Designing a nanobody against a bacterial MerR-type protein

The target is a bacterial protein containing a MerR-type helix-turn-helix domain. Its site centers on a helix bearing D15, T16, F19, E22 and R23, an aromatic ring amid polar and charged groups, with the loop residues V12 and S13 alongside.

Target sequence: MRIGELAQTCSVSRDTLRFYEERGLIRSSRSANGYRNYPVETVQLVLLIKTAQKLGFSLGEISQNVAELWQAADPEALVTRFIQDKLALVETRIDALVELRQALRQRLQDRCPLTLKGVPA

Starting nanobody, numbered sequentially along the chain: DVQLVESGGGLVQPGGSLRLSCAYSGSISGIEAMDWYRQAPGKERELVAGIDGAAISPADSTNYADSVKGRFTISRDSAKNTVYLQMNSLKPEDTAVYYCNAYVLRDFNLHSYWGQGTQVTVSS

The predicted pose of the binder on its target:
Amino acid sequence: MRIGELAQTCSVSRDTLRFYEERGLIRSSRSANGYRNYPVETVQLVLLIKTAQKLGFSLGEISQNVAELWQAADPEALVTRFIQDKLALVETRIDALVELRQALRQRLQDRCPLTLKGVPA
Amino acid sequence: DVQLVESGGGLVQPGGSLRLSCAYSGSISGIEAMDWYRQAPGKERELVAGIDGAAISPADSTNYADSVKGRFTISRDSAKNTVYLQMNSLKPEDTAVYYCNAYVLRDFNLHSYWGQGTQVTVSS
Repeated sequence: MRIGELAQTCSVSRDTLRFYEERGLIRSSRSANGYRNYPVETVQLVLLIKTAQKLGFSLGEISQNVAELWQAADPEALVTRFIQDKLALVETRIDALVELRQALRQRLQDRCPLTLKGVPA
Repeated sequence: DVQLVESGGGLVQPGGSLRLSCAYSGSISGIEAMDWYRQAPGKERELVAGIDGAAISPADSTNYADSVKGRFTISRDSAKNTVYLQMNSLKPEDTAVYYCNAYVLRDFNLHSYWGQGTQVTVSS
């Protein structure tokens, strides 16, 4: 499929697809007329990359794993592992932020003068 | 909109070095990646080097075309809003117009912005 069809099908810009190709996240071939032509399987990969970005994966994280994905015998199992690893990292950051929130609240309580009227905590 | 201005091109002998600079300005908060491309006469524009991650990322991810690995280094100085391309061991085949490119993420889509280019000529 051409870049315009792929962009429409995946609801992404052509610049997004060009970036993905330049980073090796997707691949195209050239037709006899010089147009980029993408295998129809590329739709699923673009949607996966788009979903990963929406979930907070950096393009660097995605790029590091894509070479494995292209060579994987079971890409779905590999993607599941990527999500599990990201979830574990996110859970660690949540725990750290909970601790930070408690520390900040304690700091305010220890140092807080009498509260100004109308200022929420 | 992002504005990009390249500088540092010129004439250099084979084996010499140049450092290209790309100053970026405007709506820069969404920059996800910055690249150097080059275009030799009669050839298509090709990726030379890229640096991924926001300008404030603690760890940058870099990538290089095979033809420049070990000779070229991309880096950034976020305090100066500038990306550099250090080019060492230059060869005649490195002769091209070098372009800076930025990818800006807006609403989960990337938008590409280009500089005007700077000429690099490697000649005896």

At the start, binder A33, Y103 and L110 gather around target F19, while binder D35 and D52 form salt bridges with target R23. The nanobody's CDR3 loop makes backbone hydrogen bonds to target S13, D15 and T16. All structures and mutation effects here come from computation rather than measurement.

Round 1 is L105E+F108Y, both in CDR3. Binder L105 only grazes target Q53, and F108 rests on target K54. With these mutations, the nanobody is predicted to bind more readily, and it becomes the current lead. E105 has no lasting contact, Y108 covers both target Q53 and K54, and binder Y103 gains contact with target D15. A ring with a hydroxyl plausibly suits this polar patch, though either mutation could be responsible.

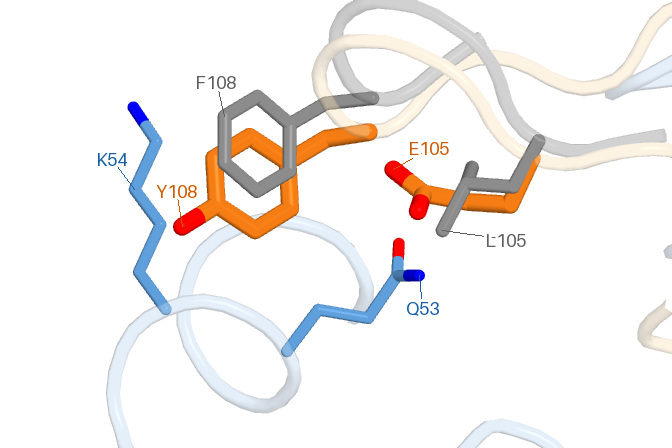
F108Y+L105E beside target Q53 and K54, with old side chains gray, new ones orange and target residues blue. These views use one predicted model apiece and draw its polar contacts as dashes; the discussion ignores those that don't recur across predictions.

Round 2 is D52E+Y103H. Binder D52 pairs with target R23, while Y103 lies against target D15 and F19 and hydrogen-bonds to target E22. Predicted binding is far worse than that of the current lead. No reliable pose emerges, so we can only infer that the longer acid fits poorly or the smaller ring covers less surface.

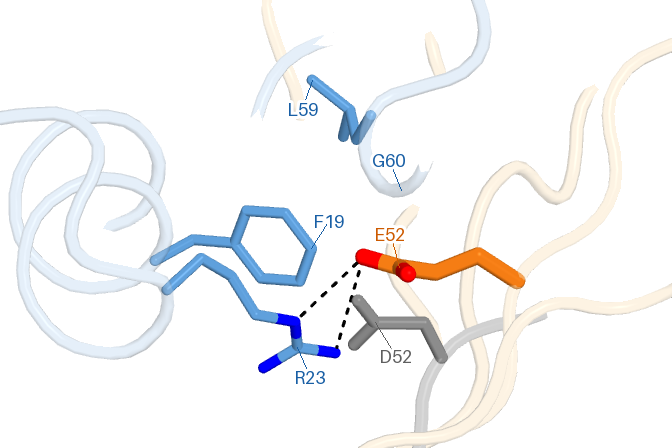
D52E with target F19, R23, L59 and G60.

Round 3 is E32W+S112N. Binder E32 contacts target L59, and S112 sits against target D15, hydrogen-bonding through both backbone and side chain. The computed effect is to weaken binding greatly. The nanobody cannot be placed with confidence; both replacements are larger, so crowding is a possible cause.

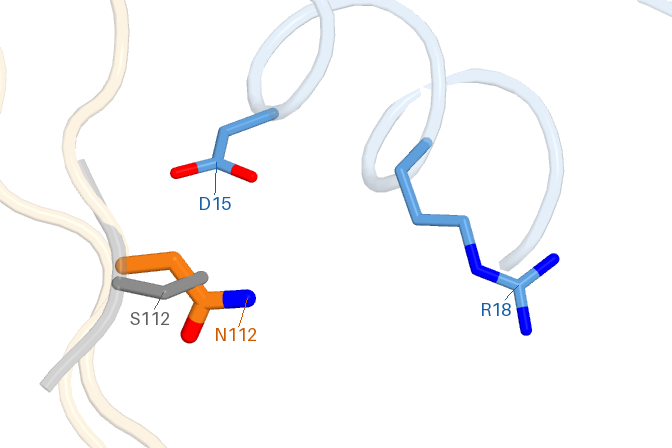
S112N with target D15 and R18.

Round 4 is N101Q+Y108Q. Binder N101 has no regular partner on the target, whereas Y108 covers target Q53 and K54. The pair makes predicted binding weaker, and the pose is uncertain. Glutamine lacks tyrosine's flat packing surface, although an indirect effect from position 101 is also possible.

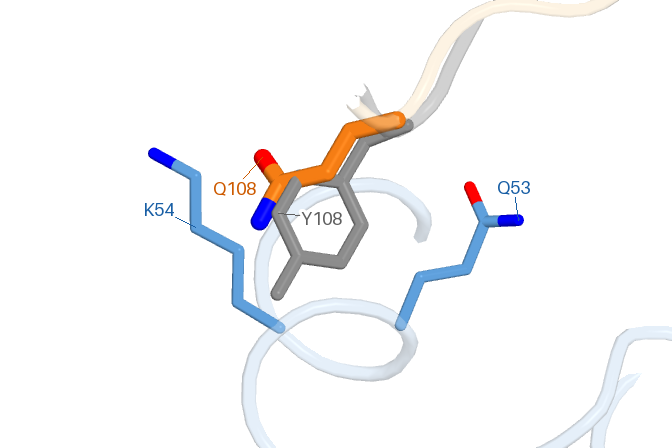
Y108Q with target Q53 and K54.

Round 5 is A55N+N109S+S112A. Binder A55 brushes target S58, N109 touches target V12 and hydrogen-bonds to target S13 and T16, and S112 holds target D15. The modelled association is on par with the current lead, which stays. N55 makes no persistent contact and S109 only faint ones, while A112 keeps the backbone bond and packing at target D15. The lost side-chain hydrogen bonds appear dispensable, unless the mutations offset one another.

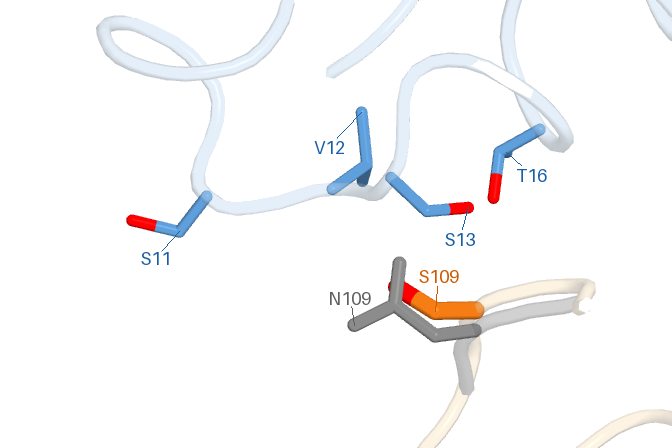
N109S with target S11, V12, S13 and T16.

Round 6 is A55N+S57T+S112A. Binder A55 again starts near target S58 and S112 on target D15, while S57 has no stable contact. For predicted binding this is neither a gain nor a loss, and the lead is unchanged. Neither N55 nor T57 engages the target, and A112 retains its backbone bond, again suggesting that the serine hydroxyl there contributes little.

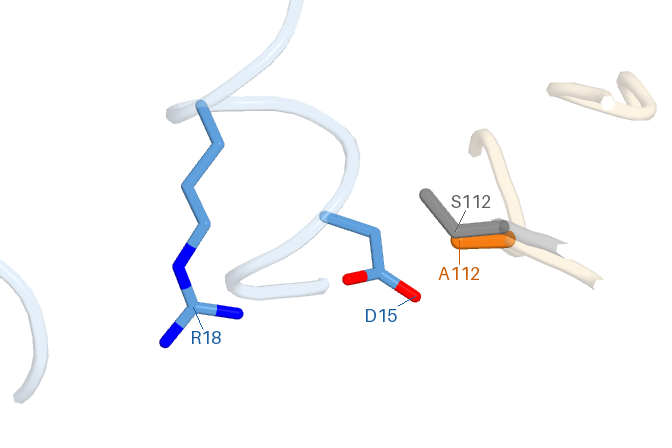
S112A with target D15 and R18.

Round 7 is D52E+S112T, changing the binder's partners for target R23 and D15 respectively. So altered, the nanobody is expected to bind much less readily, and it has no dependable pose. Suspicion falls on D52E, shared with round 2, but branched threonine might also fit poorly where serine and alanine are accepted.

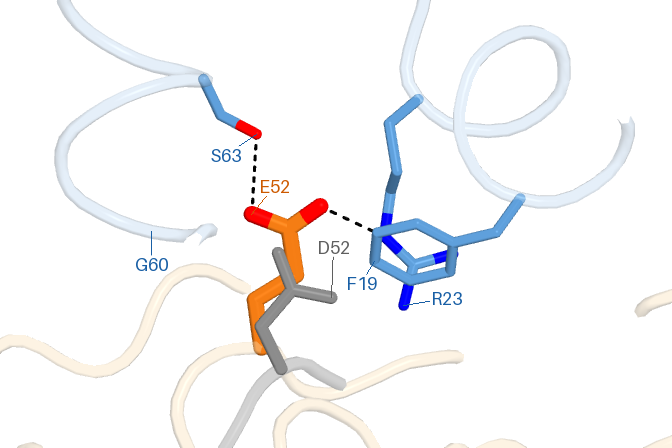
D52E with target F19, R23, G60 and S63.

Round 8 is Y103Q+L110Y. Binder Y103 contacts target D15, F19 and E22. Binder L110 nestles among target T16, F19 and L59, its backbone bonded to target S13 and T16. Computed binding falls far below that of the current lead, with no trustworthy pose. Removing one ring and adding another elsewhere probably disrupts the fit around target F19.

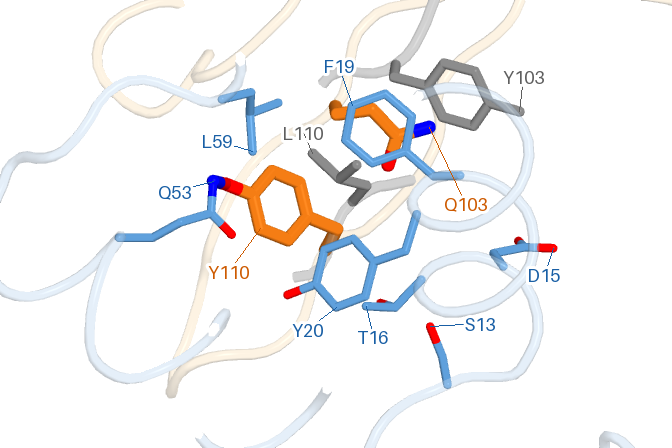
L110Y+Y103Q with target S13, D15, T16, F19 and L59.

Round 9 is G50Q+H111Q. Binder G50 lightly touches target R23, as H111 does target D15. The predicted effect is to leave binding about as it is, so neither mutation is kept. Q50 now leans on target R23, Q111 remains marginal, and the pose shifts. An added contact need not bring a net benefit.

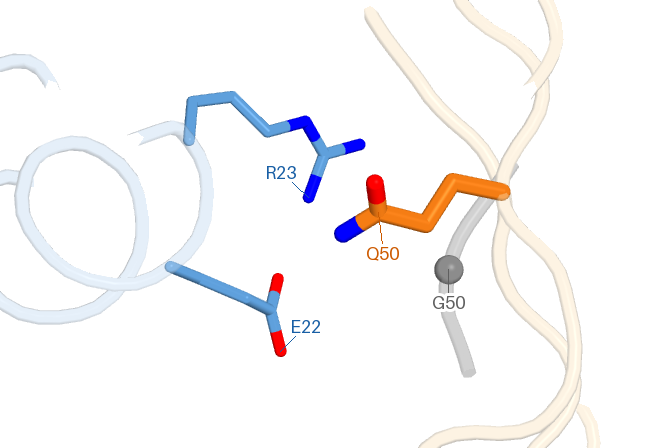
G50Q with target E22 and R23.

Round 10 is D52I+G53N+A55N+P58A, all in CDR2. Binder D52 has its salt bridge to target R23, A55 skims target S58, and the other two lack steady contacts. The set makes predicted binding stronger and becomes the current lead. I52 fits against target F19, R23, L59 and G60, while the other new residues make no lasting contact. Covering this largely nonpolar patch may be worth more than the salt bridge, though altered loop shape could also contribute.

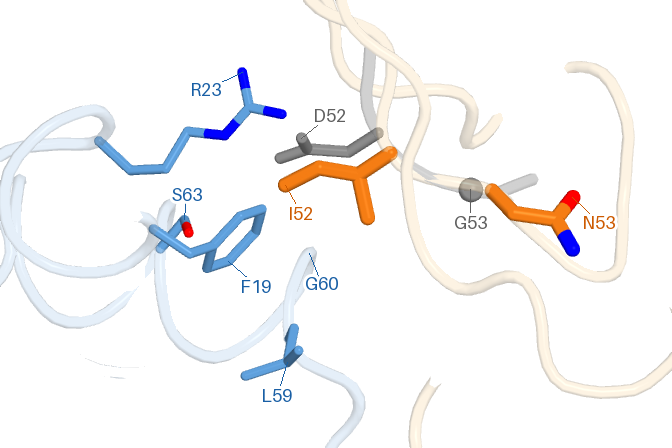
D52I+G53N with target F19, R23, L59 and G60.

Round 11 is G50T+Y103M+N109D. Binder G50 just reaches target R23, Y103 contacts target D15, F19 and E22, and N109 meets target V12, S13 and T16. The modelled association is strongly disfavored relative to the current lead, and no clear pose is found. Possible reasons are that methionine lacks the ring and that aspartate cannot donate a side-chain hydrogen bond as asparagine can.

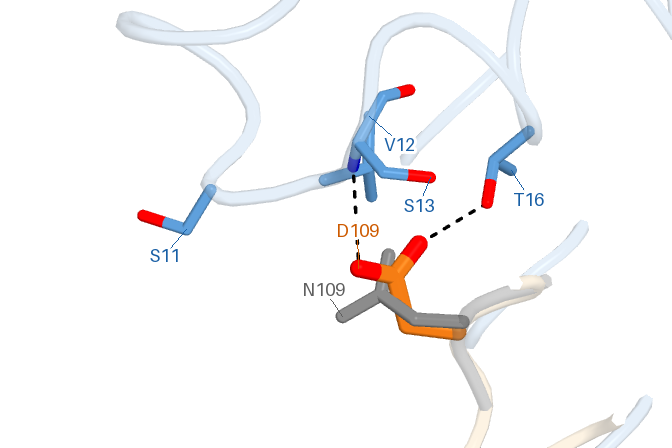
N109D with target S11, V12, S13 and T16.

Round 12 is A54G+S57T+N109S. Binder A54 and S57 have no consistent contacts, while N109 touches target V12 and bonds to target S13 and T16. In predicted binding this is an improvement, and it becomes the current lead. S109 hydrogen-bonds to target S13 and T16. T57 bonds to target K86 and the backbone of target G56, and lies against target L89 and V90. Binder N55 and I56 gain bonds to target G56 and R93 respectively. Binder D35 loses an unfavorable approach to target E22, though binder Y37 loses its bond to that residue and Y103 leaves target D15.

Recall that S57T and N109S each appeared in a neutral round. Perhaps the flexibility of G54, which itself only brushes target S58, or the earlier CDR2 mutations now let threonine reach the target.

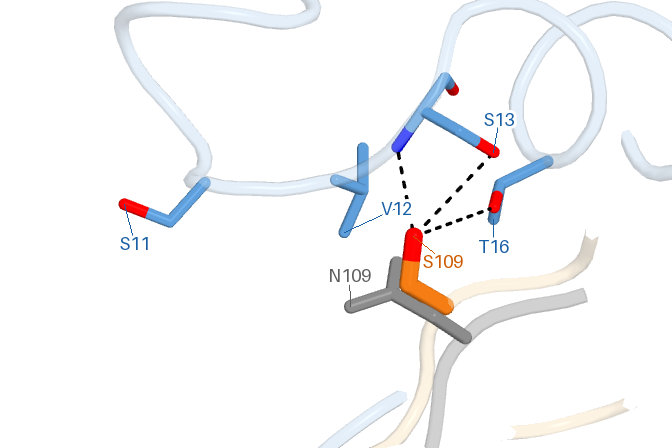
N109S with target S11, V12, S13 and T16.

Round 13 is G50F+I52Q+I56K+Y103R. Binder G50 grazes target R23, I52 covers the patch around target F19 and L59, I56 holds target R93, and Y103 rests on target F19. With these changes the nanobody is predicted to bind far less readily. F50 and Q52 both engage target R23, and R103 forms a salt bridge with target E22. However, Q52 gives up target L59 and G60, K56 disengages, and CDR2 loses bonds to target G56 and K86. The new polar contacts apparently cannot compensate, and target R93 may repel the lysine.

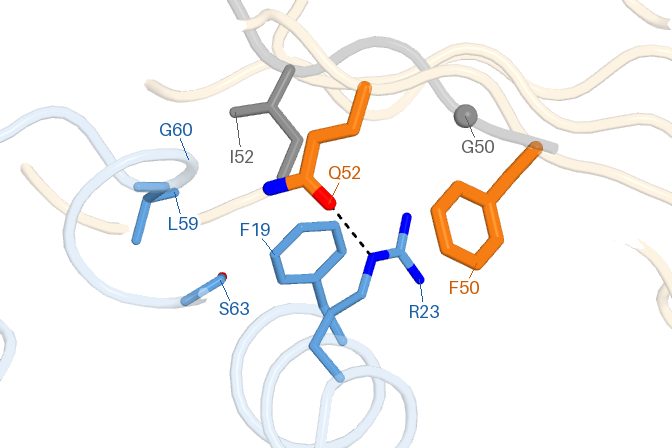
I52Q+G50F with target F19, R23, L59 and G60.

Round 14 is A58L+Y108L+S112G. Binder A58 touches target E61, Y108 spans target K50, Q53 and K54, and S112 sits on target D15. These mutations make modelled binding weaker. L58 adds target G60 and L108 keeps tyrosine's partners, but G112 retains only the backbone bond. Despite some new contacts elsewhere, binder N55 and I56 lose their hold on target G56 and R93, perhaps because the bulkier L58 displaces CDR2.

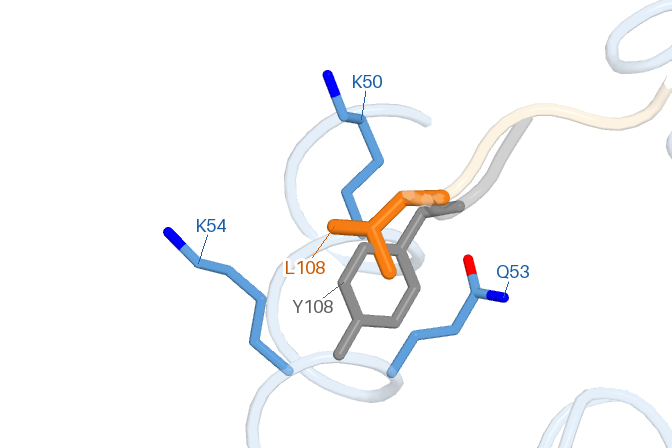
Y108L with target K50, Q53 and K54.

Round 15 is E32R+Y108E+L110A. Binder E32 touches target L59, Y108 covers target K50, Q53 and K54, and L110 lies on target T16 and F19. The computed association is much less favorable than the current lead's. R32 loses its contact, E108 leaves the lysines despite its opposite charge, and A110 keeps only a backbone bond to target S13. Loss of CDR3's large packing surfaces is a likely cause.

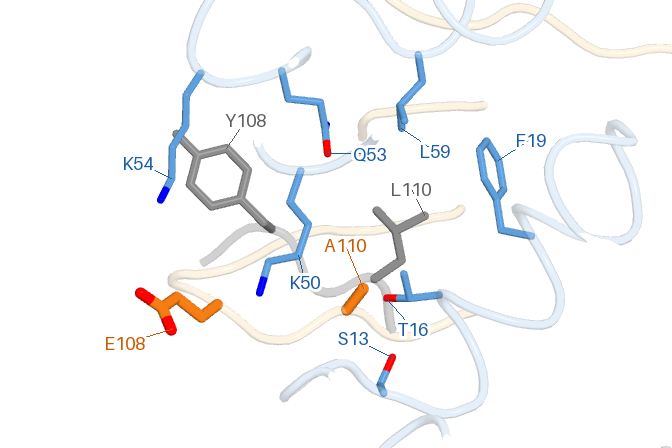
L110A+Y108E with target S13, T16, F19, K50, Q53 and K54.

Round 16 is H111R+S112A. Binder H111 makes glancing contact with target S13 and D15, and S112 lies against target D15 with a backbone bond. For predicted binding this is a step forward, and it becomes the current lead. R111 only skims target D15, and A112 keeps serine's interactions, so the contacts do not explain the gain. Longer-range attraction between the arginine and target D15 is one possibility.

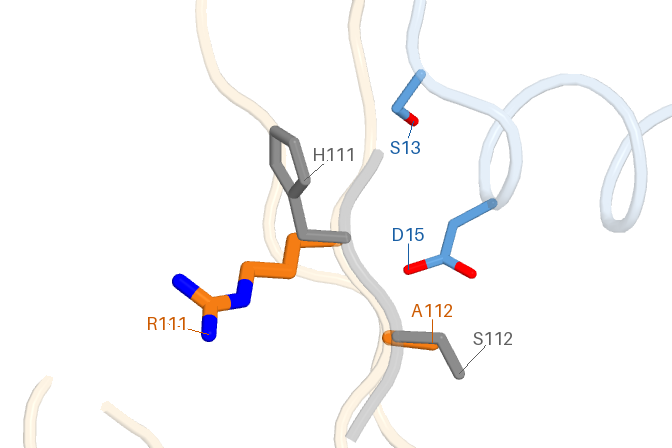
S112A+H111R with target S13 and D15.

Round 17 is A33I+I52E+Y103E+A112K. Binder A33, I52 and Y103 all touch target F19, and A112 sits on target D15. Carrying these mutations, the nanobody is expected to bind much less readily, and its placement is unresolved. Burying acids beside a phenyl ring is probably costly, and the larger residues at 33 and 112 may add crowding.

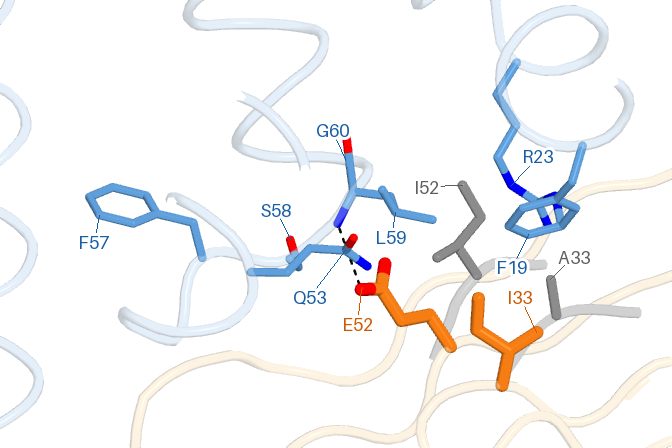
I52E+A33I with target F19, R23, L59 and G60.

The best design is the lead from round 16, predicted to bind far better than the start. It carries the mutations of rounds 1, 10, 12 and 16.

Final sequence: DVQLVESGGGLVQPGGSLRLSCAYSGSISGIEAMDWYRQAPGKERELVAGIINGNITAADSTNYADSVKGRFTISRDSAKNTVYLQMNSLKPEDTAVYYCNAYVERDYSLRAYWGQGTQVTVSS

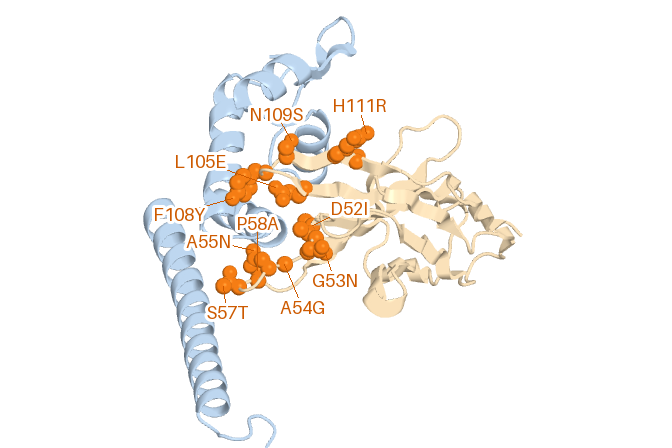
The final complex, with the target pale blue, the binder pale orange and side chains that differ from the start as orange spheres.

The predictions favor a nonpolar enclosure for target F19, made from binder A33, I52, Y103 and L110, with binder D35 supplying a salt bridge to target R23. In CDR3 they favor tyrosine at 108 against target K50, Q53 and K54, a small neutral hydrogen-bonding residue at 109, and alanine or serine at 112, with the backbone at 110 and 112 bonded to target S13, T16 and D15. In CDR2 they favor N55, I56 and T57, following a glycine at 54, reaching target G56 and the helix from K86 to R93.

They disfavor designs that replace binder Y103 or L110, remove the ring at 108, put glutamate or glutamine at 52, or place anything larger than serine at 112. Each of these was tried only alongside other mutations, so they are patterns to avoid rather than individually established causes.